Biochemist: The target is an excisionase family DNA binding protein: MAYRPVLLSPSDIAHLIGKPVGTVKRWASEGRITSHDGRYDYLEVRDVATGGIKVPPKRTLQAAA

The starting design is an antibody Fv: VH: QVQLVQSGAEVKKPGASVKVSCKAFGYTFTSNFMHWVRQAPGQGLEWVGWIIPYSGTTNYAQKFQGRVTMTRDTSISTAYMELSRLRSDDTAVYYCARLSIGLDALDIWGQGTMVTVSS VL: DIQMTQSPSSVSASVGDRVTIACRASESISNYLNWYQQRPGKAPQLLIYAADNLHSGVPSRFSGSGSGTDFTLTINSLQPEDFATYYCQQQYMMLLTFGGGTKLEIK

The predicted pose of the binder on its target:
């Protein structure tokens, strides 16, 4: 099955994980989570908030780096 | 104590709509996802969708898209699921269930609401 | 969608027996696998979350194991109240899916 992110607003994310909105936006600015036009993949954020369980990436192998 | 209390059983004719309520007690209603799961007689569990009570954001299983609407009233800590254009194979017990964010699991379930669709 | 396959679909056992129920995911779900118990006429109840963690109040005769695609629920020394239907459920994706259930019957 192809991965389809559920994209949520910063305020929804913050309420669900029990963190301030500023923390969520800081994680995005630090590159720990991806902003999708100001919205976030809950599963990606869940991985960061739990400290270890990661959303399986849609892996794309890069041509020789 | 933490519990979810659902509205009573419904008997409907094909083509009608039904709206089931789910009132939350003992926790902060807006802090979790609320899921809806149904079970046809003698059958397994089938996920219908979820709502985020904080914002009203929803996500529905594809088979119900266009026939289901999930809403909530945060002032009375109540979630609703409305299913339209009912047919006989919608006969089922409908459950609401809270997703515990900390557990990543449906830790509290309502008692279920039987919806019977018959001519 | 991630399909969840349970086996067996039913099992007959006696009080005191050990029973193992299998659940297989169509793709890796890491440890995002929950187990529920449903007694006849009742709502499901959470037994195990994150593959191997017992929910509060669940007796220690229940245990879960597995990761990736293959998971098991084990019930040691069955008690009369354990005769119920058991469901696995993946929590890996936002679209939830349940296994078909395993009905545990008294022999």
């Amino acid at each position: 099955m192809a991965y389809r992110p559920v994209l949520l607003s910063p305020s929804d994310i913050a309420h669900l994980i029990g963190k301030p909105v500023g923390t969520v936006k800081r994680w995005a600015s630090e590159g720990r989570i991806t902003s999708h036009d100001g919205r976030y993949d809950y599963l990606e954020v869940r991985d960061v908030a739990t400290g270890g369980i990661k959303v399986p990436p849609k892996r794309t192998l890069q041509a020789a780096a | 104590q933490v519990q979810l209390v659902q509205s009573g059983a419904e008997v409907k004719k094909p083509g009608a709509s039904v709206k089931v309520s789910c009132k939350a007690f003992g926790y902060t209603f807006t802090s979790n996802f609320m899921h809806w799961v149904r079970q046809a007689p003698g059958q397994g569990l089938e996920w219908v969708g979820w709502i985020i009570p904080y914002s009203g954001t929803t996500n529905y299983a594809q088979k119900f898209q266009g026939r289901v609407t999930m809403t909530r009233d945060t002032s009375i800590s109540t979630a609703y699921m409305e299913l339209s254009r009912l047919r006989s194979d919608d006969t089922a017990v409908y459950y609401c269930a809270r997703l515990s964010i900390g557990l990543d699991a449906l830790d509290i379930w309502g008692q279920g609401t039987m919806v019977t669709v018959s001519s | 969608d991630i399909q969840m396959t349970q086996s067996p679909s039913s099992v007959s056992a006696s009080v005191g027996d050990r029973v193992t129920i299998a659940c297989r995911a169509s793709e890796s779900i890491s440890n995002y696998l929950n187990w529920y118990q449903q007694r006849p006429g009742k709502a499901p109840q959470l037994l195990i979350y994150a593959a191997d963690n017992l929910h509060s109040g669940v007796p220690s005769r229940f245990s879960g194991s597995g990761s990736g695609t293959d998971f098991t629920l084990t019930i040691n020394s069955l008690q009369p109240e354990d005769f119920a239907t058991y469901y696995c459920q993946q929590q890996y994706m936002m679209l939830l899916t349940f296994g078909g259930g395993t009905k545990l019957e008294i022999k």

How does it sit?

Structural biologist: Every structure and change in binding here is computed, and none is confirmed by measurement. Numbering is sequential along each chain; H: and L: mark the heavy and light chains, and unprefixed residues are the target's.

CDR-H2 covers Val6, Leu8 and the helix around Asp12, while H:Phe33 lies against Leu16 and Tyr42. CDR-H3 and the light chain converge on Arg46.

Biochemist: L:Met93, in CDR-L3, rests on Tyr3 and Leu43. Should I expect L:M93Q to boost binding?

Structural biologist: No, expect little change. The pose shifts, and glutamine keeps Tyr3 but loses Leu43, suggesting that contact is dispensable. Methionine stays.

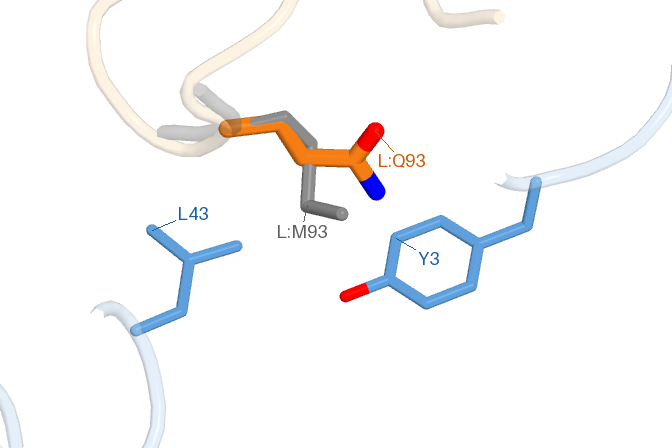
L:M93Q beside Tyr3 and Leu43, with the old side chain gray, the new one orange and target residues blue. These views use one predicted model apiece and draw its polar contacts as dashes; the text counts only contacts that most of the models share.

Biochemist: H:Tyr54, in CDR-H2, covers Ser11, Asp12 and His15. Is binding up, down or flat after H:Y54S?

Structural biologist: Down, in the prediction. Serine only grazes Asp12, and the shifted binder loses H:Phe33 on Tyr42, L:Met94 on Leu43 and H:Asp104's salt bridge to Arg46. The ring probably helps seat the whole interface.

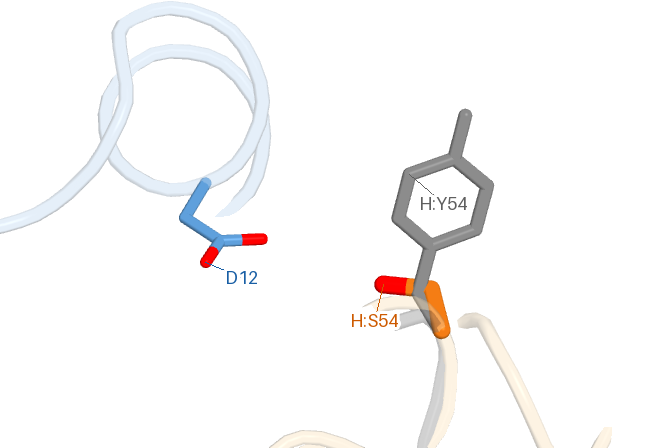
H:Y54S beside Asp12.

Biochemist: Nearby, H:Ile52 touches Leu8 and Asp12. Would H:I52N make a stronger or weaker binder?

Structural biologist: Much weaker, as modelled. No reliable pose emerges, so I can only suspect that a polar amide suits hydrophobic Leu8 poorly.

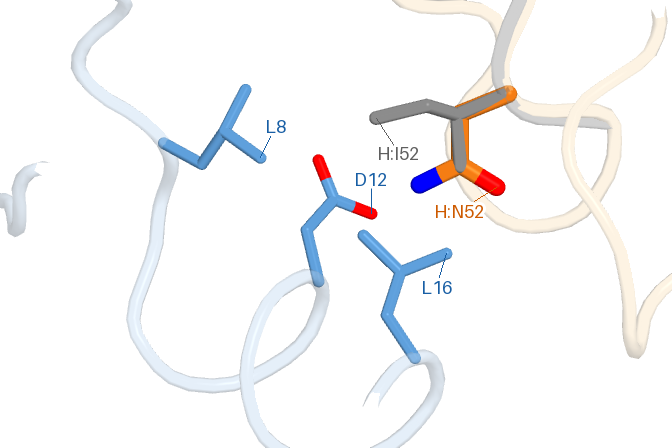
H:I52N overlaid on the earlier pose, with Leu8, Asp12 and Leu16.

Biochemist: H:Trp50, also in CDR-H2, lies against Val6. Should I expect a boost from H:W50R?

Structural biologist: No, expect a steep decline, again without a trustworthy pose. Replacing a broad ring with a charge beside valine is plausibly costly.

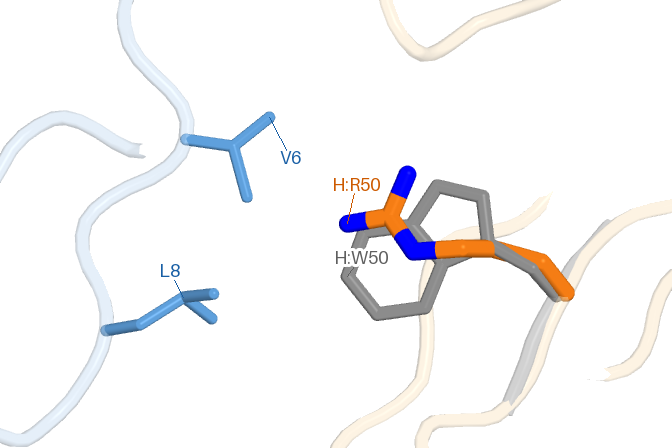
H:W50R overlaid on the earlier pose, with Val6 and Leu8.

Biochemist: L:Met94, in CDR-L3, reaches Val6, Tyr42 and Leu43. Up, down or flat after L:M94V?

Structural biologist: Predicted binding goes down. Valine keeps Val6 and Leu43 but misses Tyr42, perhaps because it is shorter.

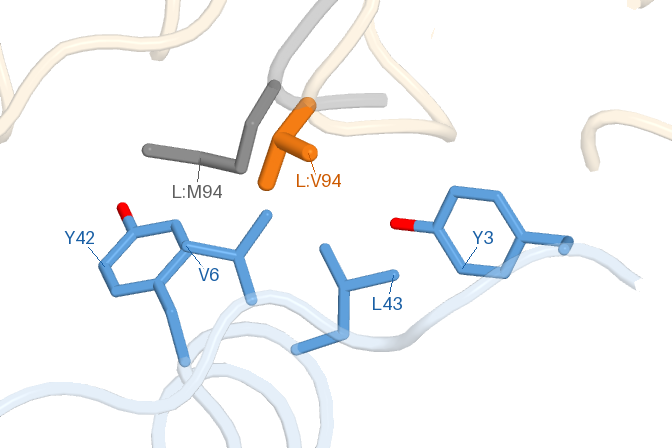
L:M94V among Tyr3, Val6, Tyr42 and Leu43.

Biochemist: In that loop, L:Gln91 has a backbone hydrogen bond to Arg46. Would L:Q91G together with L:M94V be stronger or weaker?

Structural biologist: Neither; it is predicted to be comparable to the start, which remains the best design so far. Glycine keeps the backbone bond, and valine now reaches Tyr42 too. Since valine alone fares worse, glycine seems to compensate, possibly by letting the loop adjust.

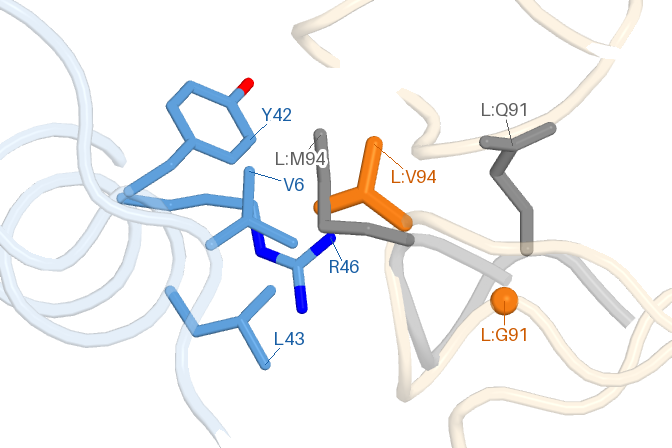
L:Q91G and L:M94V with Val6, Tyr42, Leu43 and Arg46.

Biochemist: L:Glu27, in CDR-L1, just brushes Met1. Should L:E27W boost binding?

Structural biologist: No, expect about the same. Tryptophan settles against Met1, but the pose shifts and H:Tyr54 leaves Ser11, so gain and loss may cancel.

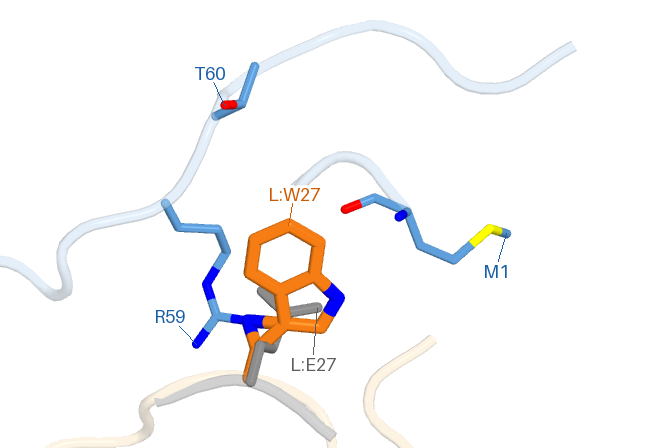
L:E27W near Met1, Arg59 and Thr60.

Biochemist: L:Tyr32, also in CDR-L1, lies against Arg46. Up, down or flat after L:Y32W?

Structural biologist: Flat, by prediction. Tryptophan also covers Arg46, although the shifted pose loses H:Asp104's salt bridge. Either ring apparently suits the arginine.

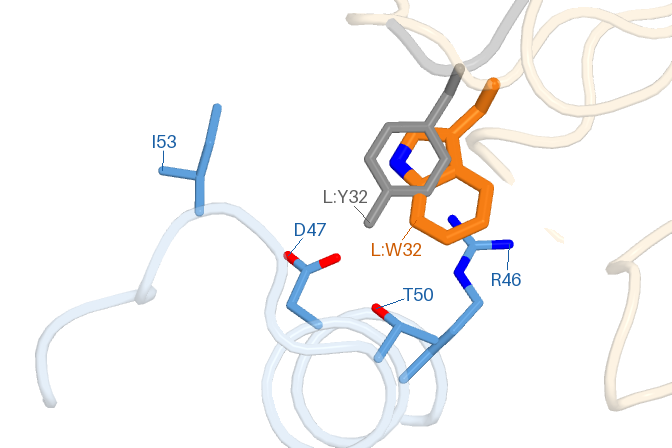
L:Y32W with Arg46, Asp47, Thr50 and Ile53.

Biochemist: H:Thr57 in CDR-H2 hydrogen-bonds to Asp12, and L:Tyr92 in CDR-L3 has a backbone bond to Arg46. Stronger or weaker with H:T57H and L:Y92E?

Structural biologist: Weaker, as computed. Histidine finds no lasting contact, and H:Ile52 leaves Asp12 as the pose shifts. Yet glutamate forms salt bridges with Arg46 and Arg59 and touches Met1 and Pro57, while H:Ile101 gains Tyr42 and L:Ser30 gains Val55 and Pro57. The losses at Asp12 may outweigh all this, but neither mutation can be blamed alone.

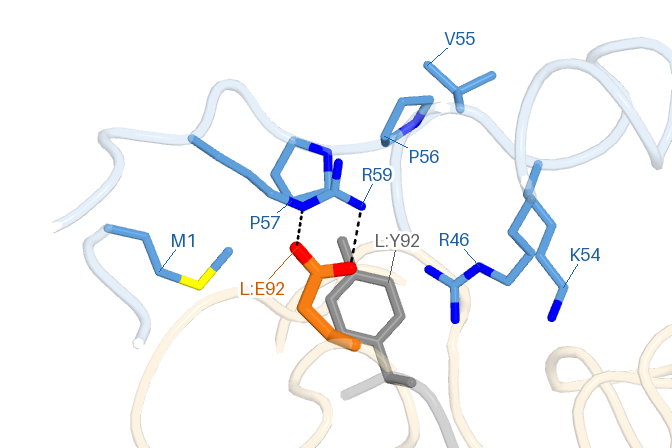
L:Y92E with Met1, Arg46, Pro57 and Arg59.

Biochemist: Should I expect a boost from L:Y92W alone, replacing that same tyrosine at Arg46?

Structural biologist: No, expect no real change, so we keep the starting design. Tryptophan trades the backbone bond for packing against Pro57 and Arg59. In the shifted pose, L:Glu27 gains Met1, while H:Ile52 loses Asp12 and H:Tyr54 loses Ser11. The exchange looks roughly even.

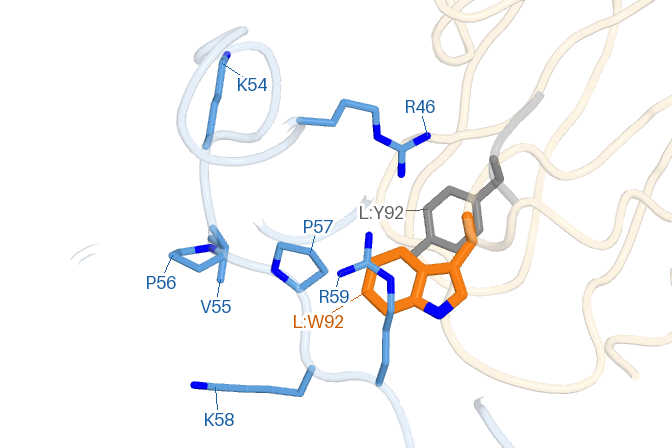
L:Y92W with Arg46, Pro57 and Arg59.

Biochemist: H:Gly102, in CDR-H3, has no persistent contact. Up, down or flat if H:G102P accompanies L:Y92N, at that position bonded to Arg46?

Structural biologist: Up, in the prediction, making this the best design so far. The pose shifts, but proline has no stable contact and asparagine only skims Leu43, Lys58 and Arg59, so contacts don't explain the gain. Proline might stiffen its loop, though either mutation could be responsible.

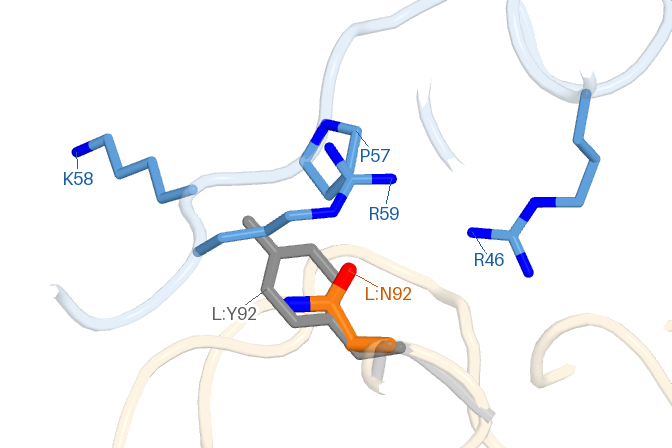
L:Y92N with Arg46, Pro57, Lys58 and Arg59.

Biochemist: With both carried forward, H:Ser31 in CDR-H1 grazes His15 and Leu16, and H:Tyr54 still covers Ser11, Asp12 and His15. Stronger or weaker with H:S31T and H:Y54I?

Structural biologist: Predicted to be much weaker. The pose shifts; threonine grazes the same residues, while isoleucine retains only His15. Losing the ring beside Asp12 is a plausible cause, echoing H:Y54S, though threonine may contribute.

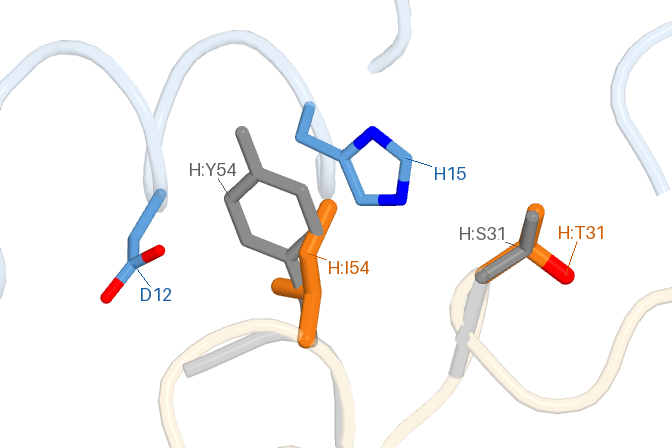
H:S31T and H:Y54I with Asp12 and His15.

Biochemist: H:Phe33, in CDR-H1, spans Leu16 and Tyr42, and H:Thr57 bonds to Asp12. Should H:F33I with H:T57V boost binding?

Structural biologist: No, expect a large decline. In a shifted pose, isoleucine keeps only Leu16, and valine, lacking a hydroxyl, merely brushes Leu8 and Asp12. Lost aromatic packing, the lost hydrogen bond or both could account for it.

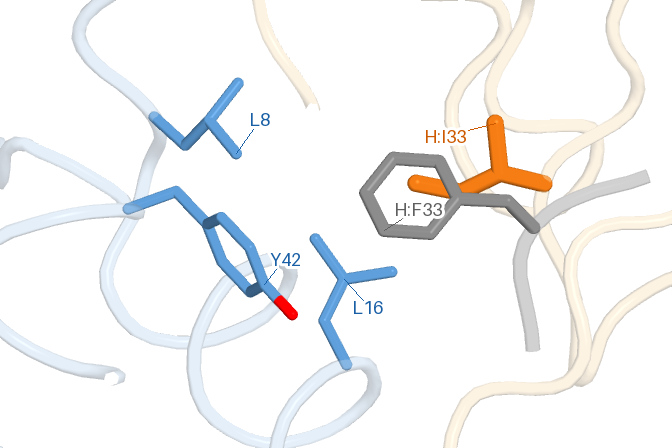
H:F33I with Leu8, Leu16 and Tyr42.

Biochemist: H:Ser55 in CDR-H2 hydrogen-bonds to Asp12, and H:Ile101 in CDR-H3 skims Leu16 and Tyr42. Up, down or flat after H:S55N and H:I101G?

Structural biologist: Up, as modelled, and both join the best design so far. Asparagine lightly touches Leu8 and Asp12, and glycine grazes Leu16 and Ile17. The binder resettles: L:Tyr32 hydrogen-bonds to Thr50, L:Asn92 gains a backbone bond to Arg46, and L:Met93 meets Arg59. Meanwhile H:Ile52 and H:Thr57 lose Asp12, and H:Tyr54 loses Ser11. Better light-chain contact may explain the gain, but the mutations' roles can't be separated.

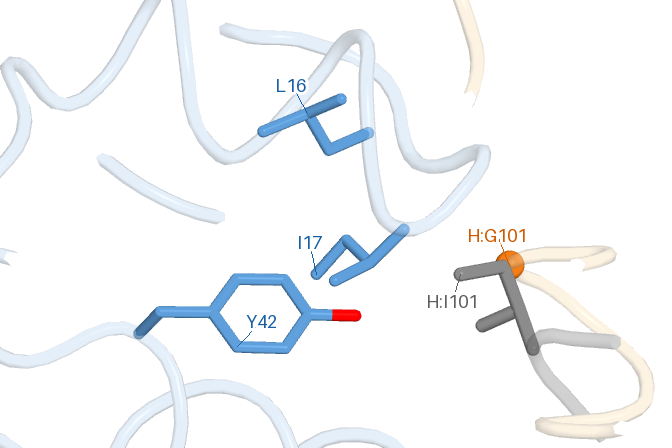
H:I101G with Leu16, Ile17 and Tyr42.

Biochemist: H:Tyr54 now rests only on Asp12. Would H:Y54H be stronger or weaker?

Structural biologist: Stronger, by prediction, so it is kept. Histidine hydrogen-bonds to Asp12, probably because it retains a ring while placing a donor near the carboxylate.

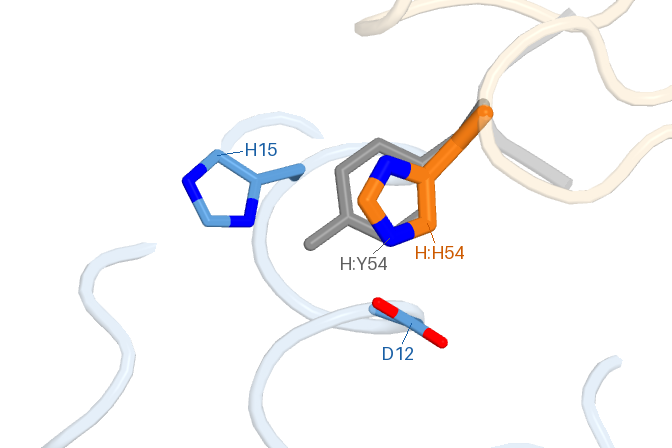
H:Y54H with Asp12 and His15.

Biochemist: Which design is best overall?

Structural biologist: The one carrying H:Y54H, H:S55N, H:I101G, H:G102P and L:Y92N, predicted to bind far better than the start: VH: QVQLVQSGAEVKKPGASVKVSCKAFGYTFTSNFMHWVRQAPGQGLEWVGWIIPHNGTTNYAQKFQGRVTMTRDTSISTAYMELSRLRSDDTAVYYCARLSGPLDALDIWGQGTMVTVSS VL: DIQMTQSPSSVSASVGDRVTIACRASESISNYLNWYQQRPGKAPQLLIYAADNLHSGVPSRFSGSGSGTDFTLTINSLQPEDFATYYCQQQNMMLLTFGGGTKLEIK

In its confidently modelled interface, H:Pro102 meets Gly18, and L:Asn92 touches Pro57 and hydrogen-bonds to Arg59.

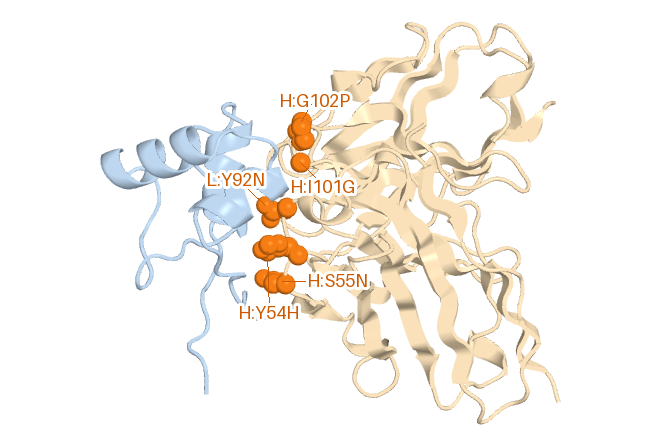
The final complex, with the target pale blue, the binder pale orange and side chains that differ from the start as orange spheres.

Biochemist: So what does this target want?

Structural biologist: The predictions favor hydrophobic cover: H:Trp50 on Val6, H:Ile52 on Leu8 and Leu16, H:Phe33 on Leu16 and Tyr42, and L:Met94 on Tyr42 and Leu43. Asp12 suits a hydrogen-bonding ring, as in H:His54. Arg46 is held by acidic H:Asp104, aromatic L:Tyr32 and backbone bonds from L:Gln91 and L:Asn92. H:Asn55, H:Gly101, H:Pro102 and L:Asn92 are supported only as members of pairs.

The predictions argue against polar or charged replacements for H:Trp50 and H:Ile52, removing the ring facing Asp12, and shortening L:Met94 on its own. Extra tryptophans in the light chain bring no expected gain.